# Antibody Fv mutations against a bacterial DUF3107 domain-containing protein

Target (residues written without a prefix): MAKETEERERVVLGLKGGGGLPLKLSTADRTRLFDSLEKGDWIDLDDEDGPVRVNCSQVVYVRSESEEHRVGFGLG

Starting Fv (heavy chain H: and light chain L:, each numbered sequentially): VH: EVKLVESGGGLVQPGGSLTLSCATSGFTFSDYSMYWVRQTPEKRLEWVAYIYDDGILTYYSDAVKGRFTISRDNAKNTLFLQMSRLKSEDTAVYYCARVRGGILEYWGQGTSVTVSS VL: DVVMTQTPLSLPVSLGDQASISCRSSQSFLSSSPSLYFHWYLQKPGQSPKLLIYKVSNRASGVPDRFSGSGSGTDFTLKISRVEAEDLGVYFCSQKPNRYETTFGGGTKLEIK

Predicted structure:
């Protein structure tokens, strides 16, 4: 496809009751998510694979994932 | 370039089991979410299962939940669908499809599953 | 939750005519950008479905410019300005109400009268 790719960051939402919800979000949606977490509201996000609606009152943590250096895996 | 090849279909009796495979090549498999989608004899398209690129997050249509298991082996570039307690309603051509940006860009040729007494 | 209603179910045309296919979603759409998740697929006889139009109006690679998509909200349209024999097949609309579901319309068979 010839269209420009929007930069997205991988985050994981920790949910009440256990488990994590991985998302790939735009910077704008990541900002909106953090604001919504303060309020405990429902939020509509556009994940890479489609829309997702999150009840932020059920989120207990958010973790960013960073790239790993593949050369560092054991023998490098 | 991008290639998806389903296999493992066949004729089974109701209550039986099958495992479908989708061999992939021509792209970095571990970067993509994947679907199984089926086409019924009436030619309707129905999503069956979705799996995230890490192989952990999975979802199923209500029609198959509890009976089918989607999985992937990223080291072998292979997607799987384990089907159990098969019903006549599961008779379909099963496709694997690569997802990017919410779009099913590439579909395999399909593998046929017939569930018949 | 989303139901995609396609009309017509069968569309006989003469070669060179314009064809128009409609798709309506029942709306369980939760995106601020709903056009990102509406697509068209074409299944030619004996083949698997192939992407035709993505995100309402963008032609997939190799799709001729006689194909155009439009629409907004719950109502979407695919048009073929001059039907050719290679356009025969079944057209499916689709929508993603969430990140894991993909809902398809019932299909429209394009055929020559």
């Amino acid at each position: 496809m010839a269209k420009e790719t929007e930069e997205r960051e991988r985050v994981v939402l920790g949910l009440k009751g256990g488990g994590g919800l991985p998302l790939k979000l735009s910077t704008a949606d990541r900002t909106r998510l953090f604001d919504s977490l303060e309020k405990g509201d429902w939020i509509d996000l556009d994940d890479e694979d489609g829309p997702v609606r999150v009840n932020c009152s059920q989120v207990v943590y958010v973790r960013s994932e960073s790239e790993e250096h593949r050369v560092g895996f054991g023998l490098g | 370039e991008v290639k998806l090849v389903e296999s493992g279909g066949g004729l089974v009796q109701p209550g039986g089991s099958l495992t479908l495979s989708c061999a992939t090549s021509g792209f970095t498999f571990s970067d993509y979410s994947m679907y199984w989608v089926r086409q019924t004899p009436e030619k309707r398209l129905e999503w069956v299962a979705y799996i995230y690129d890490d192989g952990i997050l999975t979802y199923y249509s209500d029609a198959v939940k509890g009976r089918f298991t989607i999985s992937r082996d990223n080291a072998k570039n292979t997607l799987f669908l384990q089907m159990s307690r098969l019903k006549s309603e599961d008779t379909a051509v099963y496709y694997c499809a690569r997802v990017r940006g919410g779009i099913l860009e590439y579909w395999g040729q399909g593998t046929s599953v017939t569930v018949s007494s | 939750d989303v139901v995609m209603t396609q009309t017509p179910l069968s569309l006989p045309v003469s070669l060179g005519d314009q064809a128009s296919i409609s798709c309506r979603s029942s709306q369980s759409f939760l995106s601020s950008s709903p056009s990102l998740y509406f697509h068209w697929y074409l299944q030619k006889p004996g083949q698997s479905p192939k992407l035709l139009i993505y995100k309402v109006s963008n032609r997939a690679s190799g799709v001729p410019d006689r194909f155009s998509g439009s629409g907004s909200g719950t109502d979407f349209t695919l048009k073929i300005s001059r039907v050719e024999a290679e356009d025969l097949g079944v057209y499916f609309c689709s929508q993603k109400p969430n990140r894991y579901e993909t809902t398809f319309g019932g299909g429209t068979k394009l055929e020559i009268k």

All structures and effects here are computed, with each outcome decided by a prediction of the interface rather than by an experiment.

## H:I56→R

H:I56, in CDR-H2, makes no lasting contact with the target. Arginine brings a predicted gain, and this candidate becomes the template.

H:R56 lies against P22 and forms a salt bridge with E65, probably because it is long enough to reach an acid that isoleucine cannot use. R70 also joins the interface, pairing with H:D53 and hydrogen bonding to the backbone of H:S30, although H:D31 now sits near the similarly charged E67.

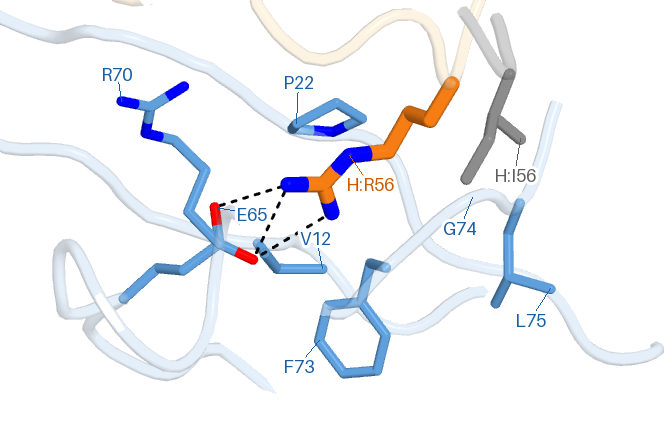
H:I56→R with target residues including P22, E65 and R70, the old side chain in gray, the new one in orange and the target's residues in blue. Dashes in these pictures mark polar contacts in a single prediction; the description keeps to bonds found in a majority of the models.

## L:P34→A

L:P34 sits in CDR-L1 without engaging the target. The prediction for alanine is essentially unchanged, so the template stays.

Alanine makes no contact either, and the loop apparently does not need the rigidity of proline. H:D31 loses its links to R10 and K24 at no evident cost.

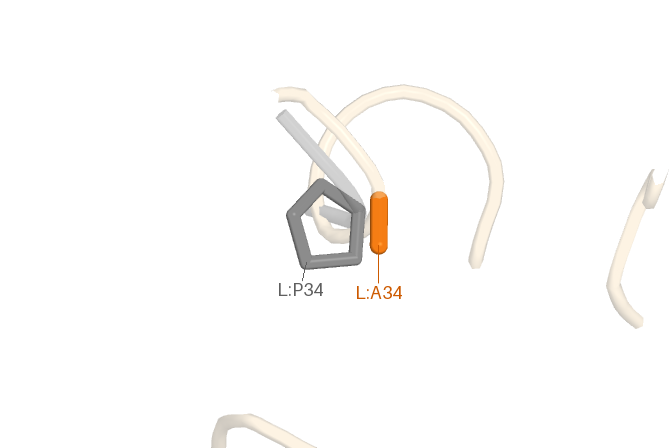
L:P34→A, with no target residue near enough to be drawn.

## H:R56→K

H:R56 rests on P22 and pairs with E65. With lysine, the candidate is predicted to bind more weakly and is set aside.

H:K56 keeps neither contact, and the backbone hydrogen bond from H:G101 to E48 also goes. Positive charge alone is evidently not enough. The longer reach and flat guanidinium group of arginine may be what let it serve both partners.

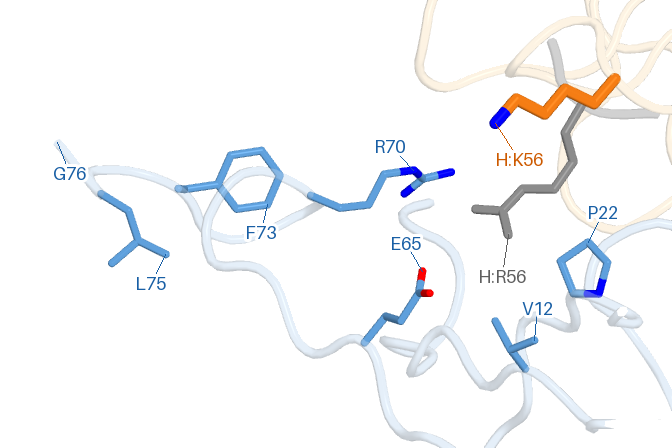
H:R56→K with target residues including P22, E65 and R70.

## L:L36→R

L:L36, in CDR-L1, leans against D46. The predicted effect of arginine is neutral, and leucine is retained.

A salt bridge with D46 might seem likely, but L:R36 ends up near the positively charged R8 instead. Losing the D46 contact makes little difference, which suggests that this position contributes only modestly.

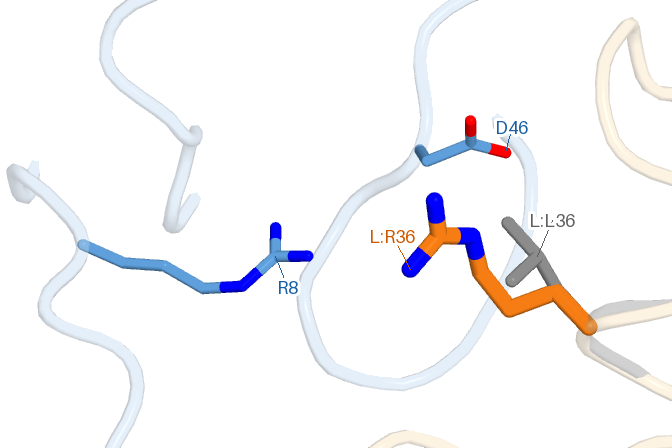
L:L36→R with target residues R8 and D46.

## L:S61→T

L:S61, in CDR-L2, touches M1 at the target's N-terminus. Threonine yields neither a predicted gain nor a loss, and the template stands.

L:T61 has no stable partner. Chain ends are often mobile, so the M1 contact is probably worth little.

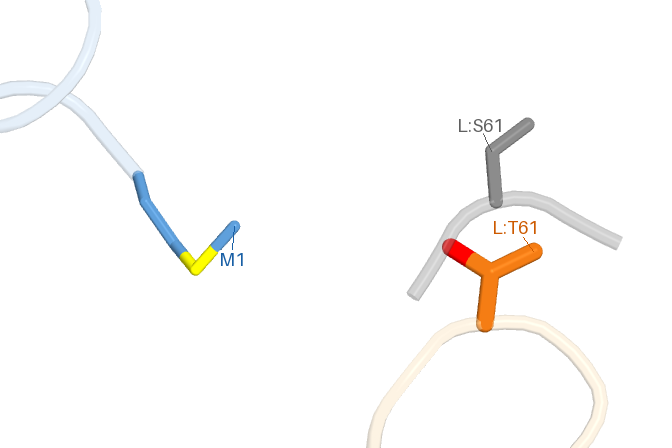
L:S61→T with target residue M1.

## L:Y37→S

L:Y37, in CDR-L1, hydrogen bonds to D46 and lies across D46, G50 and P51. The result with serine is a predicted loss, so tyrosine stays.

L:S37 only grazes P51, and the H:G101 bond to E48 disappears. Serine has a hydroxyl but seems too short to deliver it to D46, and it has no ring to cover the glycine and proline.

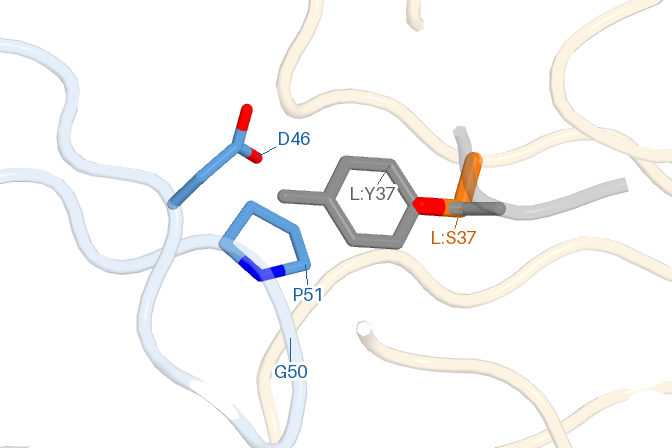
L:Y37→S with target residues D46, G50 and P51.

## L:Y54→F

The framework residue L:Y54 just brushes A2 and K3. Phenylalanine leaves predicted binding about level and is not adopted.

L:F54 still skims A2. The tyrosine hydroxyl appears to do no important work at this edge of the interface.

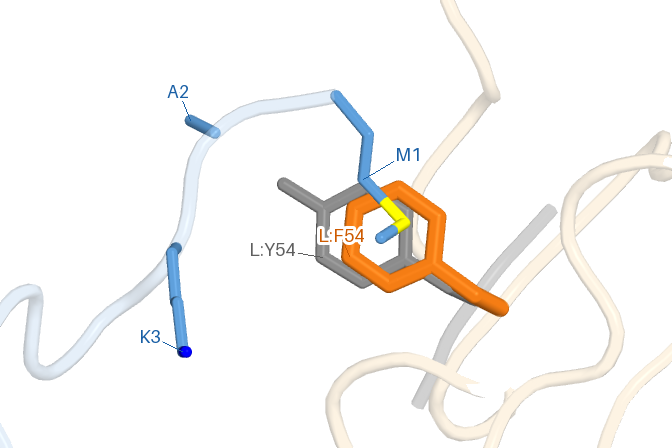
L:Y54→F with target residues M1, A2 and K3.

## H:R56→L

In the template, H:R56 spans P22 and E65. The predicted effect of leucine is negative, and arginine remains.

Like the original isoleucine, H:L56 finds no lasting contact, and H:G101 again loses its bond to E48. A branched hydrocarbon cannot pair with E65 and is probably too short to settle on P22.

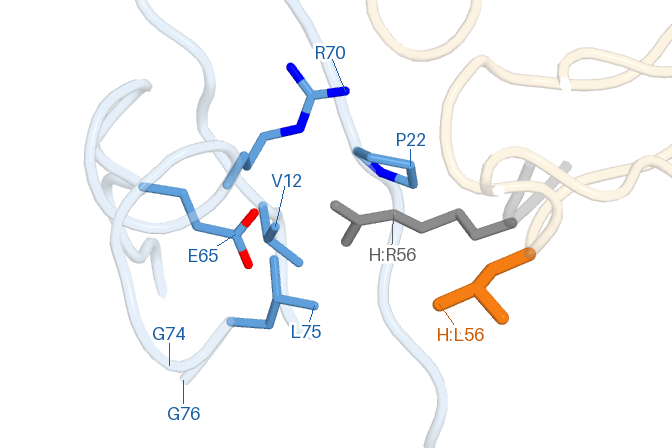
H:R56→L with target residues including V12, P22 and E65.

## L:P97→W

L:P97, in CDR-L3, has only a glancing contact with P51. Tryptophan makes no appreciable difference to the prediction, so the template is kept.

Despite its size, L:W97 is just as marginal against P51. L:F29 gains contact with P51, while L:R99 loses its backbone hydrogen bond to that residue, and these changes may offset each other.

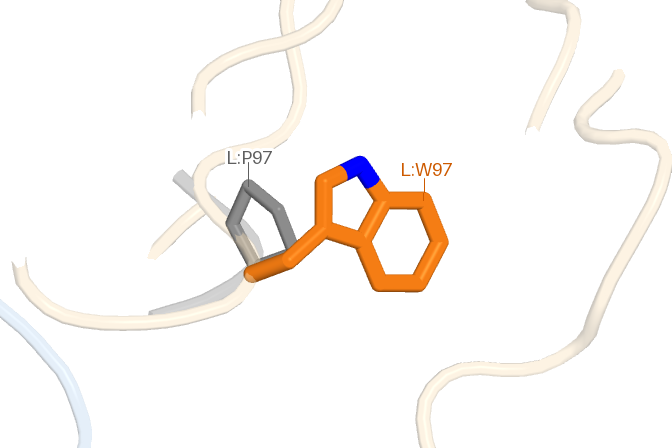
L:P97→W, with no target residue close enough to appear.

## L:R99→I

L:R99, in CDR-L3, forms a salt bridge with D47, hydrogen bonds to the backbone of P22 and lies along D49 and G50. Its own backbone bonds to that of P51. The isoleucine candidate is predicted to bind more weakly and is dropped.

L:I99 sits against D47, G50 and V52 but retains none of the polar bonds, and H:Y50 no longer presses on D49. Nonpolar contact seems a poor substitute for a side chain that complements an acid and a backbone carbonyl together.

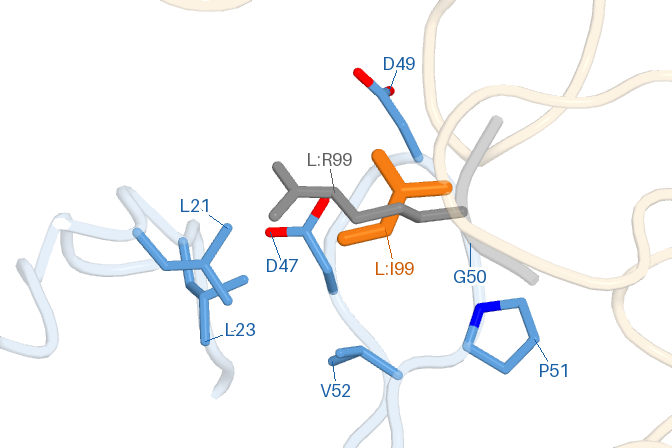
L:R99→I with target residues including D47, G50, P51 and V52.

## L:S61→G

The partner of L:S61 is the terminal M1. With glycine the prediction holds steady, and serine is left in place.

The M1 contact vanishes, as it does with threonine, which supports the view that it is dispensable.

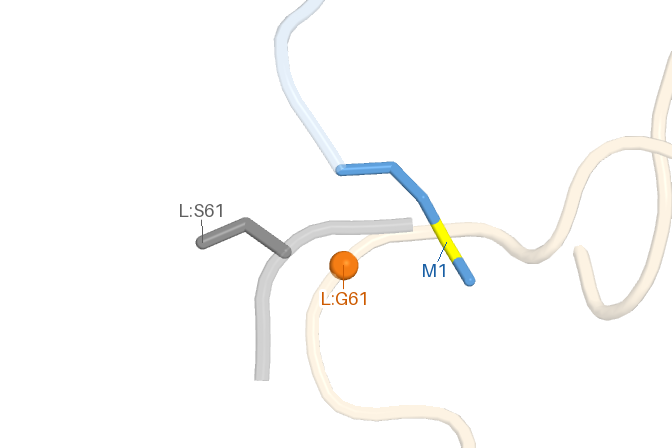
L:S61→G with target residue M1.

## L:Y54→W

L:Y54 lies at the fringe of A2 and K3. Tryptophan is also neutral in the prediction and is not carried forward.

The larger ring reaches E4 without evident benefit. All three aromatic residues fare alike here, suggesting that the target's N-terminal segment offers little to grip.

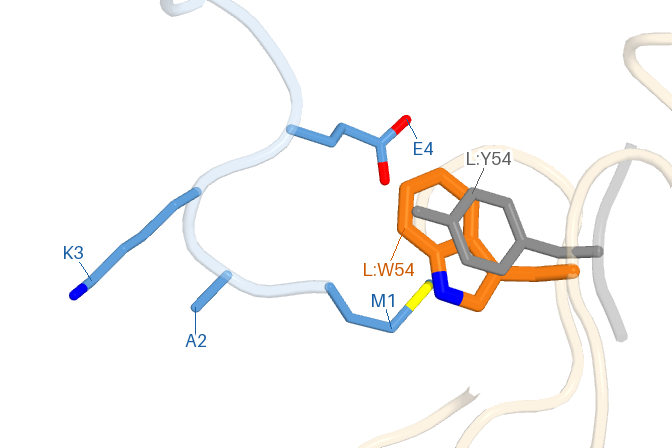
L:Y54→W with target residues M1, A2, K3 and E4.

## L:R99→V

L:R99 ties the P22 backbone to the stretch from D47 to P51. Valine causes a large predicted loss, and the template keeps its arginine.

L:V99 touches only D47 and G50, and H:R56 now lies near the like charge of R10. Valine gives up the same polar bonds as isoleucine and also misses V52, so its smaller size may explain the steeper drop.

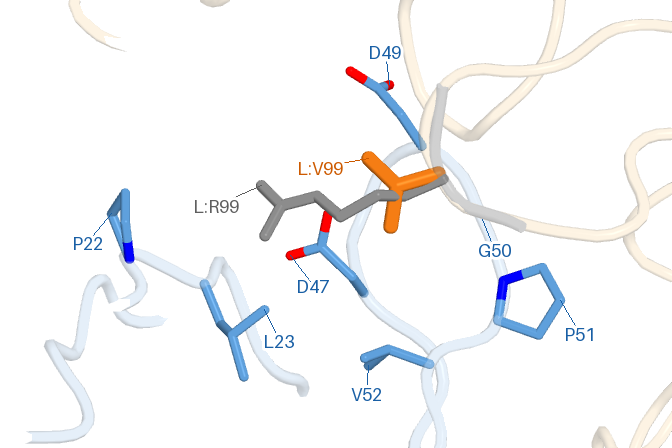
L:R99→V with target residues including P22, D47, G50 and V52.

## H:Y52→F

H:Y52, in CDR-H2, rests against P22. Phenylalanine produces no real predicted change, so tyrosine is retained.

H:F52 covers both P22 and K24. The ring, a good match for proline and the hydrocarbon stem of lysine, seems to matter more than the hydroxyl.

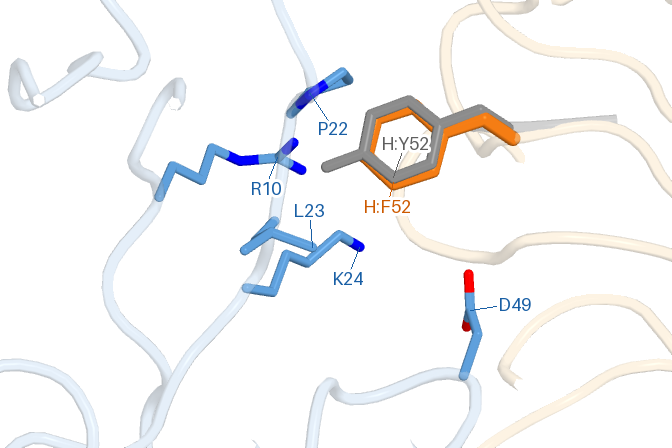
H:Y52→F with target residues including P22 and K24.

## H:D53→P

H:D53, in CDR-H2, forms salt bridges with R10, K24 and R70. Proline gives a predicted loss and is not kept.

H:P53 does not engage the target, and the Fv docks in an altered position. The backbone bonds from H:S30 to R70 and from H:D31 to K24 are lost. New contacts, including L:Y37 with the D47 backbone and L:R99 with L23, do not compensate. Leaving the basic cluster without its acid is a likely cause, though proline may also distort the loop.

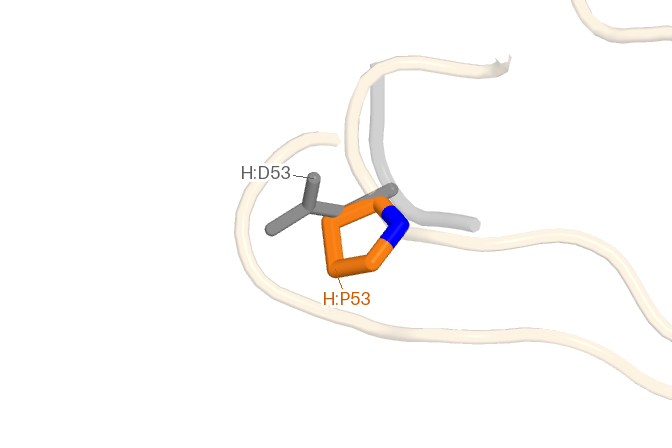
H:D53→P, with the old binder laid onto the new pose and no target residue near enough to be drawn.

## H:R56→F

H:R56 combines contact on P22 with the E65 salt bridge. For phenylalanine the predicted effect is negative, and the template is unchanged.

H:F56 does reach P22, but it cannot pair with E65, and R70 loses its links to H:S30 and H:D53. A new hydrogen bond from H:Y52 to R10 does not make up for this. Of the residues tried here, only arginine holds both P22 and E65, which plausibly explains its advantage.

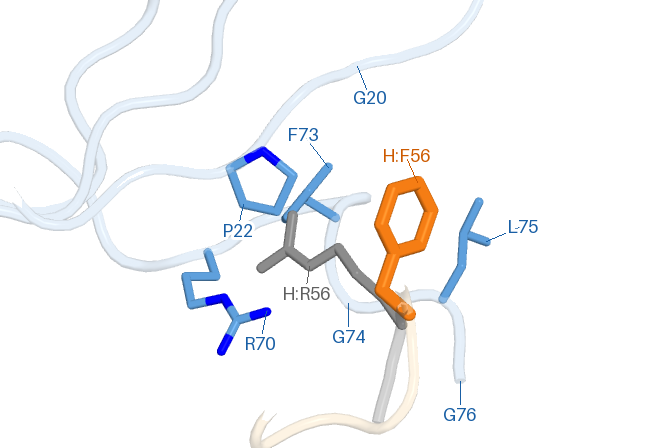
H:R56→F with target residues including P22, R70 and F73.

## L:S33→F

L:S33, in CDR-L1, makes faint contact with D46. With phenylalanine the Fv is predicted to bind more tightly, and this candidate becomes the template.

L:F33 has no stable contact of its own in this model. Its neighbor L:S32 gains a hydrogen bond to D44, and L:R99 fits against D47 and V52, while the bonds from H:S30 to R70 and H:G101 to E48 are lost. The ring may reposition CDR-L1, but the contacts do not clearly explain the gain.

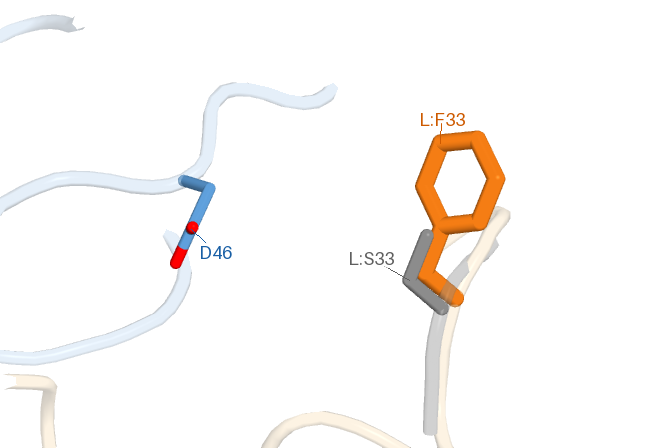
L:S33→F with target residue D46.

## H:V99→L

H:V99, in CDR-H3, sits against D49. Leucine delivers a predicted gain and is carried forward alongside H:I56→R and L:S33→F.

H:L99 keeps the same partner, and its extra carbon may fill the space beside D49 more snugly. The effect could also be indirect, since H:S30 recovers its bond to R70 and H:R56 gains contact with F73.

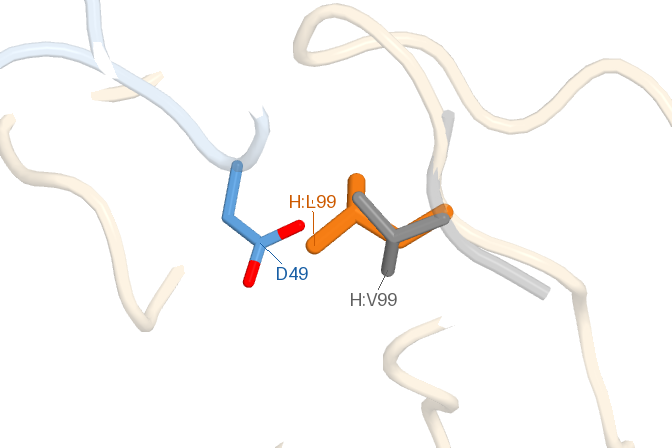
H:V99→L with target residue D49.

## The resulting design

The best design overall is H:I56→R + L:S33→F + H:V99→L: VH: EVKLVESGGGLVQPGGSLTLSCATSGFTFSDYSMYWVRQTPEKRLEWVAYIYDDGRLTYYSDAVKGRFTISRDNAKNTLFLQMSRLKSEDTAVYYCARLRGGILEYWGQGTSVTVSS VL: DVVMTQTPLSLPVSLGDQASISCRSSQSFLSSFPSLYFHWYLQKPGQSPKLLIYKVSNRASGVPDRFSGSGSGTDFTLKISRVEAEDLGVYFCSQKPNRYETTFGGGTKLEIK

It shows a large predicted gain over the starting Fv, and its interface is modelled with confidence. In this complex L:F33 does lie along D44, L45 and D46, which offers a possible reason for its benefit.

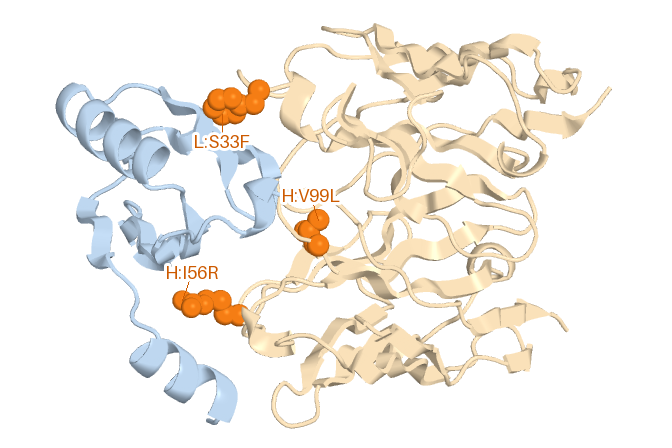
The whole final complex, with the target in pale blue, the binder in pale orange and the side chains that differ from the start as orange spheres.

## What this target wants from a binder

Around the acidic turn from D46 to P51, the predictions favor arginine at L:99, to pair with D47 and bond to the P22 backbone, and tyrosine at L:37, to reach D46 while covering G50 and P51. Leucine is preferred to valine at H:99 beside D49, and phenylalanine to serine at L:33. H:S33 and H:Y50 hydrogen bond to D49, and the backbones of H:G101 and H:G102 bond to E48, though these positions are untested.

On the CDR-H2 side, the predictions favor aspartate at H:53, facing R10, K24 and R70, and arginine specifically at H:56, spanning P22 and E65. Tyrosine and phenylalanine serve equally over P22 at H:52.

They disfavor branched hydrophobic residues at L:99, serine at L:37, proline at H:53, and lysine or nonpolar residues at H:56. The mutations tried at L:34, L:36 and L:97, and at L:54 and L:61 near the target's N-terminus, make little predicted difference. The salt bridge from H:D31 to R10 is a poor guide, since it disappears in candidates with positive, neutral and negative predicted effects alike.